Biochemist: The target is a DUF2867 domain-containing protein from Kocuria: MAQTRGFYVDTVERTTTADRDAVWAVVEGIGGERGWYSTDRVWAARAAANRLGLPPGRLRHREDPDRLAAGERLDWWTVEALEPPRRLRLRSLVRMPGDAWLDICLEPGPDGTLVYRQTTVFRPAGSAGRAYWYAMLAPHKAVLGRLATDILRQAGG

The starting antibody Fv is: VH: QVQLVQSGAEVKKPGASVKVSCKASGYTFTVDDIHWVRQAPGQGLEWMGYIYPLSARTSYHQNFKDRVTMTRDTSISTAYMELSRLRSDDTAVYYCAREKFDIETGDLFIIWGQGTTVTVSS VL: DIVMSQSPSSLSASVGDRVTITCKSSQSLDPGVDDANYLAWYQQKPGKSPKLLIYWADELESGVPDRFSGSGSGTDFTLTISSLQPEDFATYYCQQLRDGWTFGQGTKLEIK

A model of the two together, with the target as the first chain:
């Protein structure tokens, strides 16, 4: 992944034999009542701890269980970009010293495989933002790696 | 062809409120921050705050926190800035600006509206 | 607030001259990630809105002539115009984007 100037970046990449449309259906169906698989309680606890930065209403929110649209709220995220069946970009609604994105991209891989790429992007606000990134780096790597595994397992990979 | 078109000039008396509109076109309105900046006659640029139109989340500069309200109507791709309890030193040109970070390339795009002149006089 | 100080406040120059405008911030604009700095430069002509020239201190915005360049890091930044053209006479502002937005007071560039 090319370096994004001024932003902290962490990428989880997996190669899978799972079908692209099956993986995409899992990606597009995440959150709300279905939850975030084994990472669900971790995400929910973090969002609850940072409740002051969340919009009014239910902490968990999803309009359609099977479809997303750009501009839609997905729990403590917003759908900033959506390019079915290839890309979903979420921007966090959780209050933090900066801005955070989660970008999920499906690309063709070698020998007919599929590459699942999951990228965390963080724009720090001041020194507090830098400290926040390094404090959360190891927990985030573990949670995001688990999420990628869960999504691909659900899709048959 | 990203474009921000603002409402017309306003003349107000001290103590009144003004609401300036900023209509966006050429991009997905909801997903990019809209900033508001003012410029008093012969002076520099003063940042007032921003709104994230999708969620209506706002952040206001301390100097305006008690008097400014930023809102939007996503059905018409329009952001609003309302400033209350106007004083003569609020006379300025008020700009909206769209800020987009392209997280894939690291590029930054900032596009400004044409400005709205607000005159506060008794 | 991060305070932005520009120098000079005004400048007279002729077409073809090389011009340098400086900007100093009260806090570092380096986010600690790479060599990027949260600093932008704008051009503003009378009656017009500001136009972005340079972002990340040294990146030229699309469509901006290459006679404009930016440099600097940390707290000290420079905008350079290598050979002035008639259309370059304007007011120039620096801006920090690290924590909210703050602008320098401006540098008015006038024809000699």
């Amino acid at each position: 992944m090319a370096q994004t100037r001024g932003f902290y970046v962490d990428t989880v990449e997996r190669t899978t034999t799972a079908d692209r449309d099956a993986v995409w259906a899992v990606v597009e169906g995440i959150g709300g009542e279905r939850g975030w698989y084994s990472t669900d309680r971790v995400w929910a606890a973090r969002a609850a701890a940072n409740r002051l930065g969340l919009p009014p209403g239910r902490l968990r929110h999803r309009e359609d269980p099977d479809r997303l649209a750009a501009g839609e709220r997905l729990d403590w995220w917003t759908v900033e970009a959506l390019e079915p069946p290839r890309r979903l970009r979420l921007r966090s609604l959780v209050r933090m010293p900066g801005d955070a994105w989660l970008d999920i991209c499906l690309e063709p891989g070698p020998d007919g495989t599929l590459v699942y790429r999951q990228t965390t992007v963080f724009r720090p606000a001041g020194s507090a933002g830098r400290a926040y990134w390094y404090a959360m780096l190891a927990p985030h790597k573990a949670v995001l790696g688990r999420l990628a595994t869960d999504i691909l397992r659900q899709a048959g990979g | 062809q990203v474009q921000l078109v603002q409402s017309g000039a306003e003349v107000k008396k001290p103590g009144a409120s003004v609401k300036v509109s900023c209509k966006a076109s050429g991009y997905t309105f909801t997903v990019d921050d809209i900033h508001w900046v003012r410029q008093a006659p012969g002076q520099g640029l003063e940042w007032m705050g921003y709104i994230y139109p999708l969620s209506a989340r706002t952040s206001y500069h301390q100097n305006f926190k008690d008097r400014v309200t930023m809102t939007r109507d996503t059905s018409i791709s329009t952001a609003y800035m309302e400033l209350s309890r106007l004083r003569s030193d609020d006379t300025a040109v008020y700009y909206c600006a769209r800020e987009k970070f392209d997280i894939e390339t690291g590029d930054l795009f900032i596009i400004w509206g044409q400005g709205t002149t607000v005159t506060v006089s008794s | 607030d991060i305070v932005m100080s520009q120098s000079p406040s005004s400048l007279s120059a002729s077409v073809g001259d090389r011009v340098t405008i400086t900007c100093k911030s009260s806090q570092s604009l380096d986010p600690g990630v790479d060599d990027a700095n949260y600093l932008a430069w704008y051009q503003q002509k009378p009656g017009k809105s500001p136009k972005l020239l340079i972002y990340w201190a040294d990146e030229l915005e699309s469509g901006v002539p290459d006679r404009f360049s930016g440099s600097g890091s940390g707290t000290d930044f420079t905008l350079t115009i290598s050979s002035l053209q008639p259309e370059d006479f304007a007011t120039y502002y620096c801006q920090q984007l690290r924590d909210g937005w703050t602008f320098g007071q401006g540098t008015k560039l006038e024809i000699k």

Every structure and binding outcome we discuss is computed, not measured.

Numbering each chain sequentially, with H: and L: marking the antibody's heavy and light chains and target residues unprefixed, what does H:Glu104Tyr in CDR-H3 do?

Structural biologist: It is expected to enhance affinity, so this mutant becomes the current lead. The glutamate forms a salt bridge with Arg87 but sits near Asp103, another negative charge. Tyrosine lies against Arg87, Arg89 and Asp103 and hydrogen bonds to that aspartate. Replacing repulsion with a hydrogen bond probably outweighs the lost salt bridge.

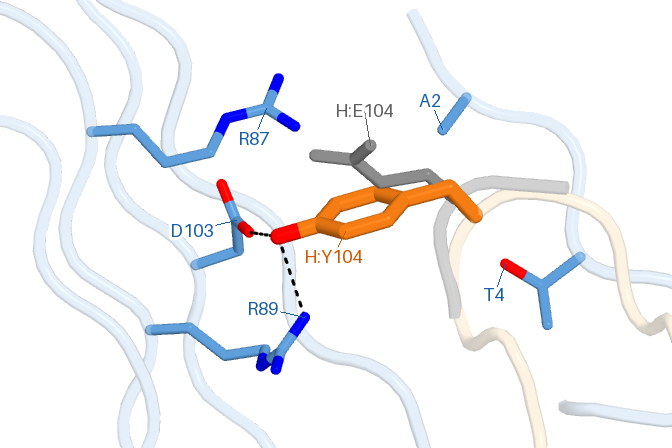
H:Glu104Tyr is shown with the old side chain gray, the new one orange, and target residues including Arg87, Arg89 and Asp103 blue. In every panel, a dashed line is a polar contact in that particular model; the text goes by what most predictions agree on, which may be fewer bonds.

Biochemist: What about H:Tyr52Asp/L:Val33Trp, in CDR-H2 and CDR-L1?

Structural biologist: The predicted effect is strongly negative. In the current lead, H:Tyr52 hydrogen bonds to Glu80 and rests against Arg91, while L:Val33 touches Phe7 and Tyr8. The mutant cannot be placed reliably on the target. Aspartate might repel Glu80, or tryptophan might be too bulky, but their effects cannot be separated.

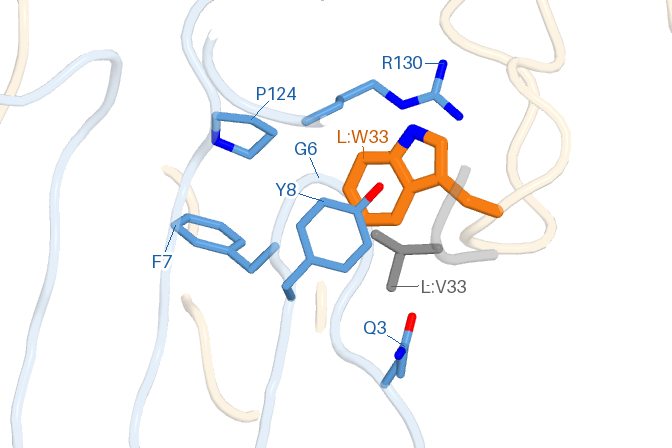
L:Val33Trp is shown with the target's Phe7, Tyr8 and Pro124.

Biochemist: How does H:Asp33Glu in CDR-H1 fare?

Structural biologist: It is predicted to diminish binding sharply. The aspartate makes a salt bridge with Arg91, and with glutamate no dependable model of the complex emerges. The charge is unchanged, which suggests that this site cannot accommodate the extra methylene group.

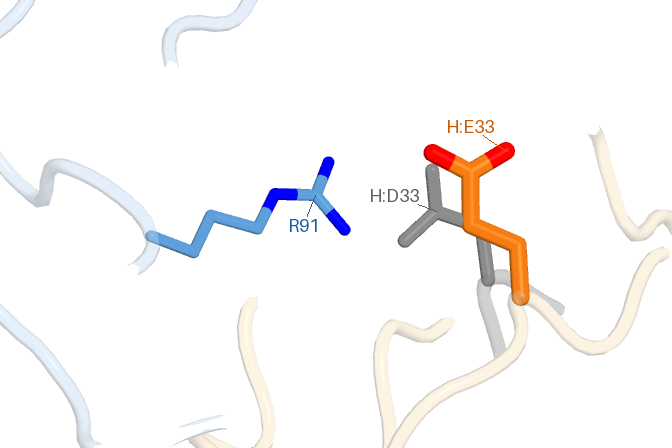
H:Asp33Glu is shown with the target's Arg91.

Biochemist: And H:Ile103Tyr in CDR-H3?

Structural biologist: Predicted affinity is about the same, so isoleucine stays. It nestles against Phe7, Arg89 and Trp101, with a backbone hydrogen bond to Thr4. Tyrosine loses that bond but keeps the aromatic neighbours, reaches Val121 and hydrogen bonds to Arg89 and Asp103. L:Pro31 also meets Pro124. The exchange appears to be roughly even.

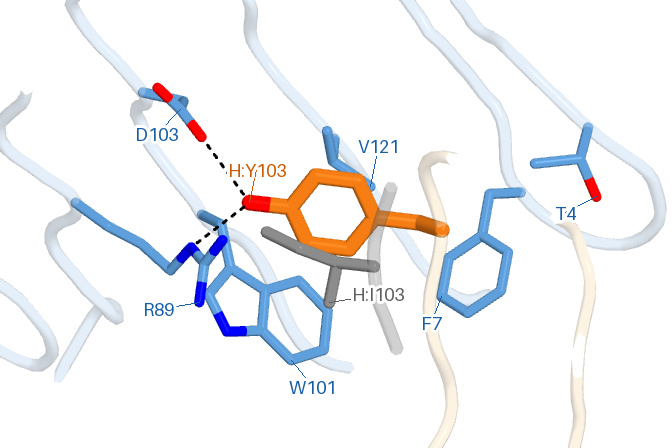
H:Ile103Tyr appears with the target's Phe7, Arg89, Trp101, Asp103 and Val121.

Biochemist: What happens with H:Leu54Asp/H:Tyr104Met, in CDR-H2 and CDR-H3?

Structural biologist: That pair is expected to reduce affinity greatly. It removes the leucine touching Gly71 and Thr78, along with the tyrosine bonded to Asp103, and leaves the binding arrangement uncertain. Putting a charge in place of a nonpolar contact could be costly, as could losing the ring and hydroxyl. Neither mutation can be blamed individually.

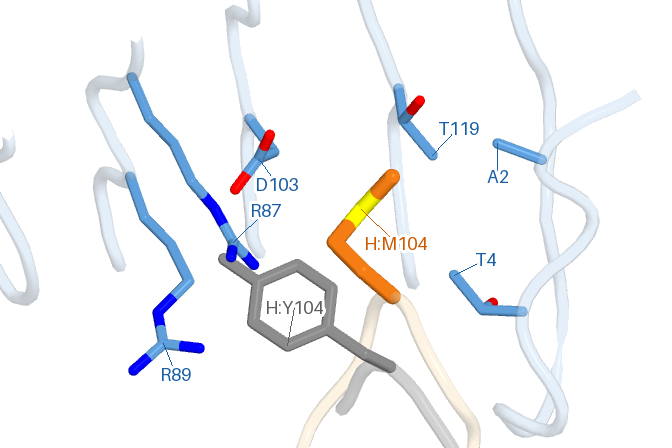
H:Tyr104Met is drawn with the target's Arg87, Arg89 and Asp103.

Biochemist: What does L:Pro31Phe do in CDR-L1?

Structural biologist: The predicted effect is neutral, and proline is retained. The backbone hydrogen bond to Tyr8 survives, and the phenyl ring reaches Pro124, Gly126, Ser127 and Arg130. However, L:Asp34 loses its hydrogen bond to Gly6, L:Tyr38 its contact with Arg123, and H:Tyr104 its contact with Arg89. Those losses may cancel the local gain.

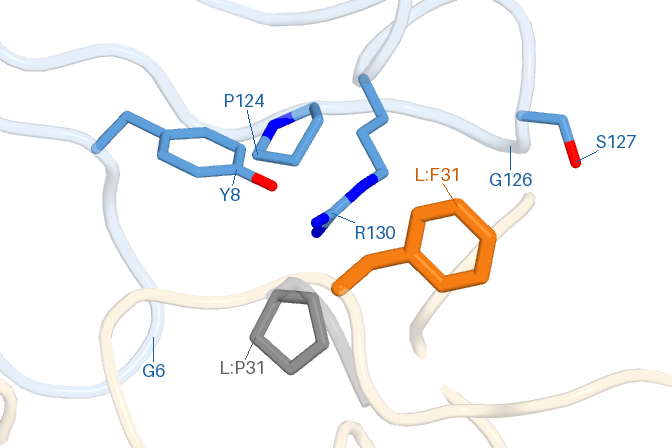
L:Pro31Phe appears with the target's Tyr8, Pro124, Gly126, Ser127 and Arg130.

Biochemist: Back in CDR-H3, how about H:Tyr104Asn?

Structural biologist: Asparagine is predicted to diminish binding. It hydrogen bonds to Arg87, but gives up the tyrosine's bond to Asp103 and its close fit against Arg87, Arg89 and Asp103. It is probably too small to span this patch.

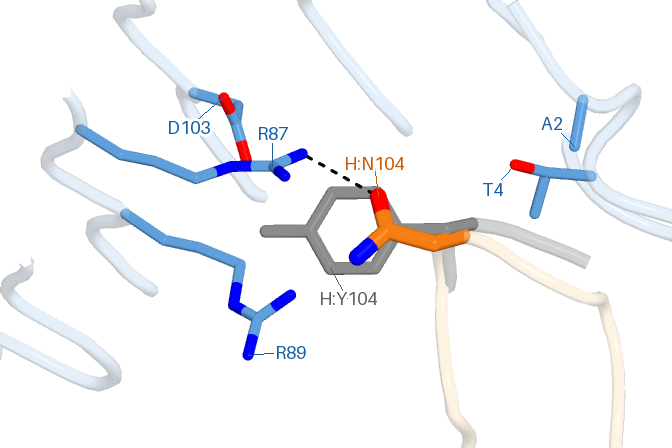
H:Tyr104Asn is shown with the target's Arg87, Arg89 and Asp103.

Biochemist: And H:Tyr104Gln?

Structural biologist: This too is expected to reduce affinity, so tyrosine remains. The longer amide both touches and hydrogen bonds to Arg87, and L:Glu59 gains contact with Arg5, but position H:104 no longer engages Arg89 or Asp103. Glutamate, asparagine and glutamine together suggest that holding Arg87 alone is worth less than covering the whole patch.

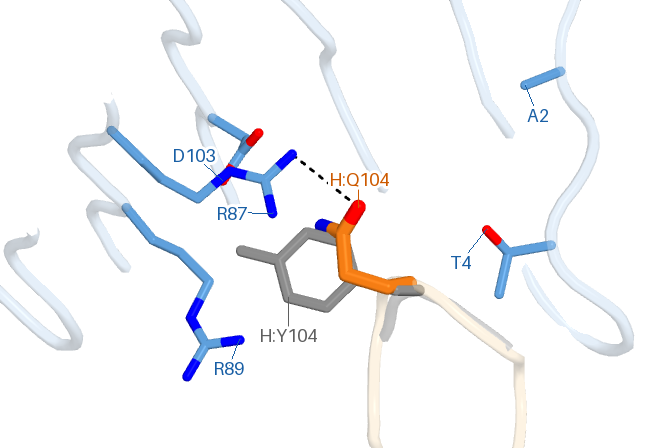
H:Tyr104Gln is shown with the target's Arg87, Arg89 and Asp103.

Biochemist: What comes of H:Leu54Ile/L:Val33Ser, in CDR-H2 and CDR-L1?

Structural biologist: Binding is predicted to stay much the same, and neither mutation is kept. Isoleucine preserves the contact with Thr78 but not Gly71. Serine still touches Tyr8 and swaps valine's nonpolar contact with Phe7 for a hydrogen bond to its backbone. Both changes may be harmless, or they may offset each other.

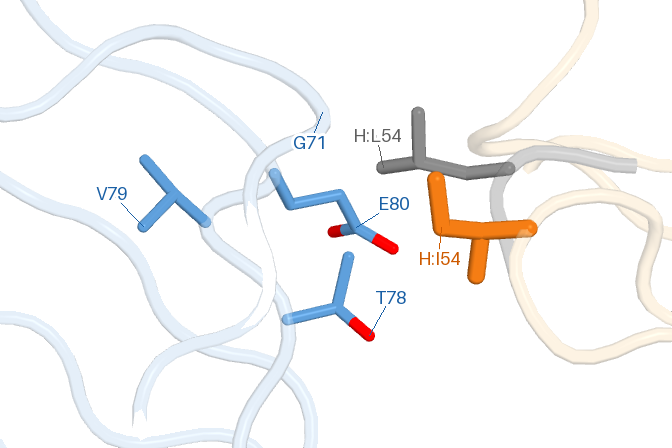
H:Leu54Ile is drawn with the target's Gly71 and Thr78.

Biochemist: How does L:Ala36Thr in CDR-L1 compare?

Structural biologist: It is predicted to boost binding and joins the current lead. Alanine only rests against Arg5, whereas threonine also hydrogen bonds to it and touches Gly6. Nearby, L:Glu59 gains close contact with Arg5 as L:Asp34 loses it. A small side chain with a hydroxyl seems well suited to this arginine-bearing loop.

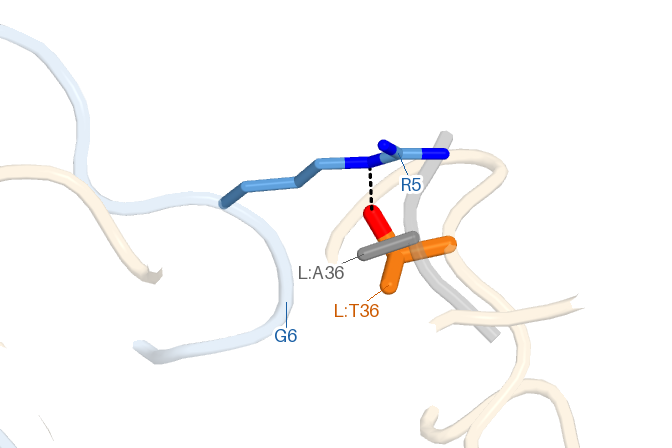
L:Ala36Thr appears with the target's Arg5 and Gly6.

Biochemist: And L:Thr36Glu at the same position?

Structural biologist: Expected affinity hardly moves, so threonine stays. Glutamate touches Arg5 without forming a salt bridge, and threonine's hydrogen bond and Gly6 contact disappear. Arg5 also loses its salt bridge with L:Asp58 and its close contact with L:Glu59. Possible compensation comes from L:Trp56 meeting Gly6 and H:Arg57 hydrogen bonding to the Ser92 backbone.

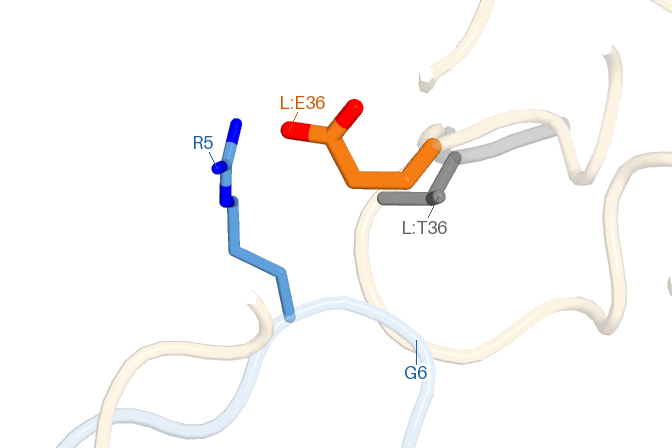
L:Thr36Glu appears with the target's Arg5 and Gly6.

Biochemist: What about L:Asp99Tyr in CDR-L3?

Structural biologist: Here the predicted effect is negative. Aspartate touches Gly126, while tyrosine lies against Ala125 instead. Although L:Pro31 picks up Gly6, the backbone hydrogen bonds from L:Leu97 to Arg123 and from L:Arg98 to Gly126 are lost. The larger ring may push the loop's main chain out of position.

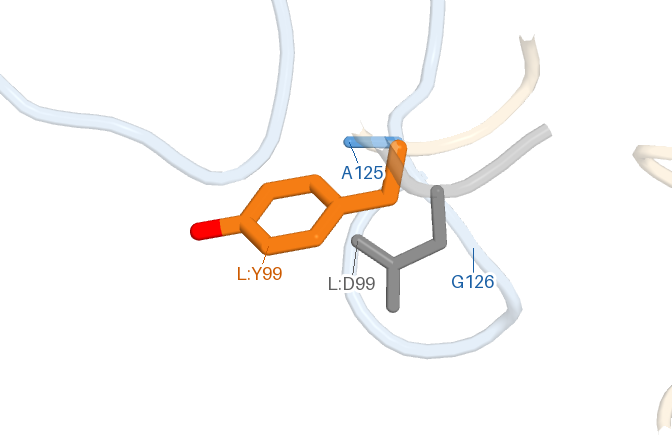
L:Asp99Tyr is shown with the target's Ala125 and Gly126.

Biochemist: How does H:Leu54Phe in CDR-H2 fare?

Structural biologist: It is expected to reduce affinity. Phenylalanine keeps Thr78 and leaves Gly71 for Pro55, Glu72, Arg73 and Leu93. Other contacts appear too, including a hydrogen bond from H:Tyr52 to Thr78. Yet Arg5 loses its hydrogen bond with L:Thr36 and its salt bridge with L:Asp58, and H:Ile103 lets go of Thr4. The added bulk may shift the antibody at the expense of the target's N-terminal loop.

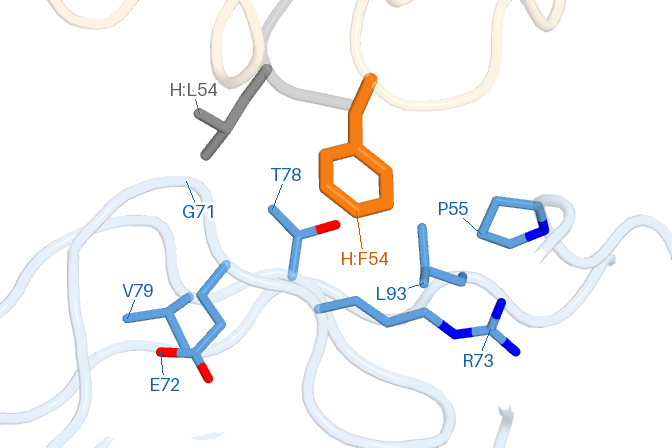
H:Leu54Phe is drawn with the target's Pro55, Gly71, Glu72, Arg73, Thr78 and Leu93.

Biochemist: What does L:Arg98Trp do in CDR-L3?

Structural biologist: The predicted effect is positive, and the mutation is carried forward. Tryptophan retains the arginine's contact and main-chain hydrogen bond with Gly126, and also lies against Pro124. Elsewhere, the L:Asp30 backbone bonds to Arg130 and L:Trp56 meets Phe7. Aromatic rings pair well with proline, which may explain the gain, and removing a positive charge near an arginine-rich surface could also help.

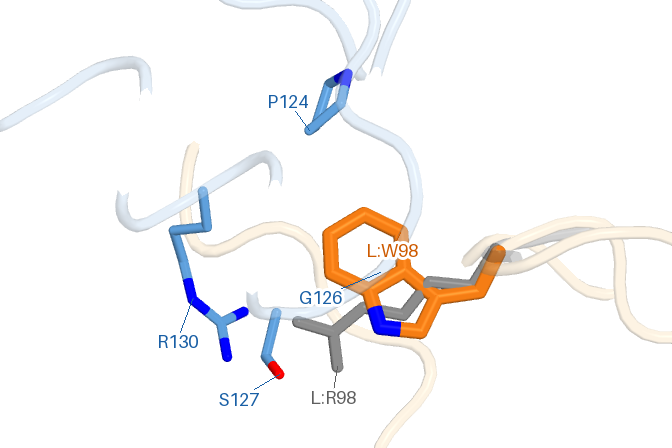
L:Arg98Trp appears with the target's Pro124, Gly126, Ser127 and Arg130.

Biochemist: And H:Val31Asn/H:Ser55Ala, in CDR-H1 and CDR-H2?

Structural biologist: This mutant is predicted to boost binding and becomes the current lead. Asparagine touches Glu80 as valine does, and adds a hydrogen bond to its backbone. H:Ser55 only grazes Leu93, and alanine is similarly peripheral, brushing Thr78 and Leu93. Hydrogen bonds also form from H:Tyr52 to Thr78 and from H:Arg57 to the Ser92 backbone. The added bonds plausibly help, but the credit belongs to the mutations jointly.

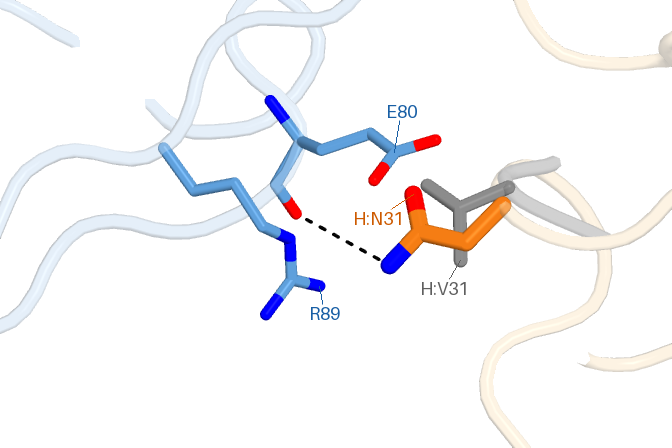
H:Val31Asn is shown with the target's Glu80 and Arg89.

Biochemist: Which design is best overall?

Structural biologist: The one carrying H:Val31Asn/H:Ser55Ala/H:Glu104Tyr/L:Ala36Thr/L:Arg98Trp. Together these are expected to enhance affinity greatly over the start, and the interface is modelled with confidence.

Its sequence is: VH: QVQLVQSGAEVKKPGASVKVSCKASGYTFTNDDIHWVRQAPGQGLEWMGYIYPLAARTSYHQNFKDRVTMTRDTSISTAYMELSRLRSDDTAVYYCAREKFDIYTGDLFIIWGQGTTVTVSS VL: DIVMSQSPSSLSASVGDRVTITCKSSQSLDPGVDDTNYLAWYQQKPGKSPKLLIYWADELESGVPDRFSGSGSGTDFTLTISSLQPEDFATYYCQQLWDGWTFGQGTKLEIK

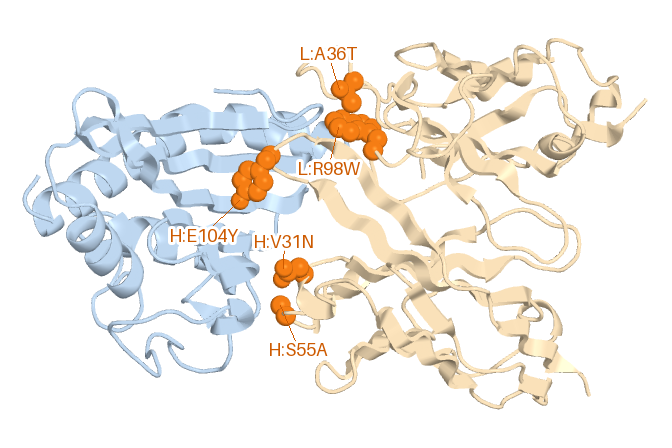
The whole final complex shows the target in pale blue and the antibody in pale orange, with side chains that differ from the start as orange spheres.

Biochemist: So what does this target want from a binder?

Structural biologist: Across its arginine-rich strands, the predictions favor large aromatic or nonpolar CDR-H3 side chains: H:Phe101 against Phe7 and Arg123, isoleucine or tyrosine at H:103 beside Trp101, and H:Tyr104 linking Arg87, Arg89 and Asp103. They favor the short H:Asp33 opposite Arg91, hydrogen bonding from H:Tyr52 around Thr78 and Glu80, and a medium aliphatic residue at H:54. H:Asn31 beside Glu80 is favored in combination with H:Ala55.

In the light chain, the preferred arrangement surrounds Arg5 with the acidic L:Asp35, L:Asp58 and L:Glu59, plus L:Trp56 and the hydroxyl of L:Thr36. L:Trp98 covers Pro124, while the CDR-L3 backbone bonds to Arg123 and Gly126.

The predictions argue against lengthening H:Asp33, amides or glutamate at H:104, phenylalanine at H:54 and tyrosine at L:99, as well as the pairs H:Tyr52Asp/L:Val33Trp and H:Leu54Asp/H:Tyr104Met. They tend to favor extra bulk where it adds contact while leaving the surrounding hydrogen bonds intact.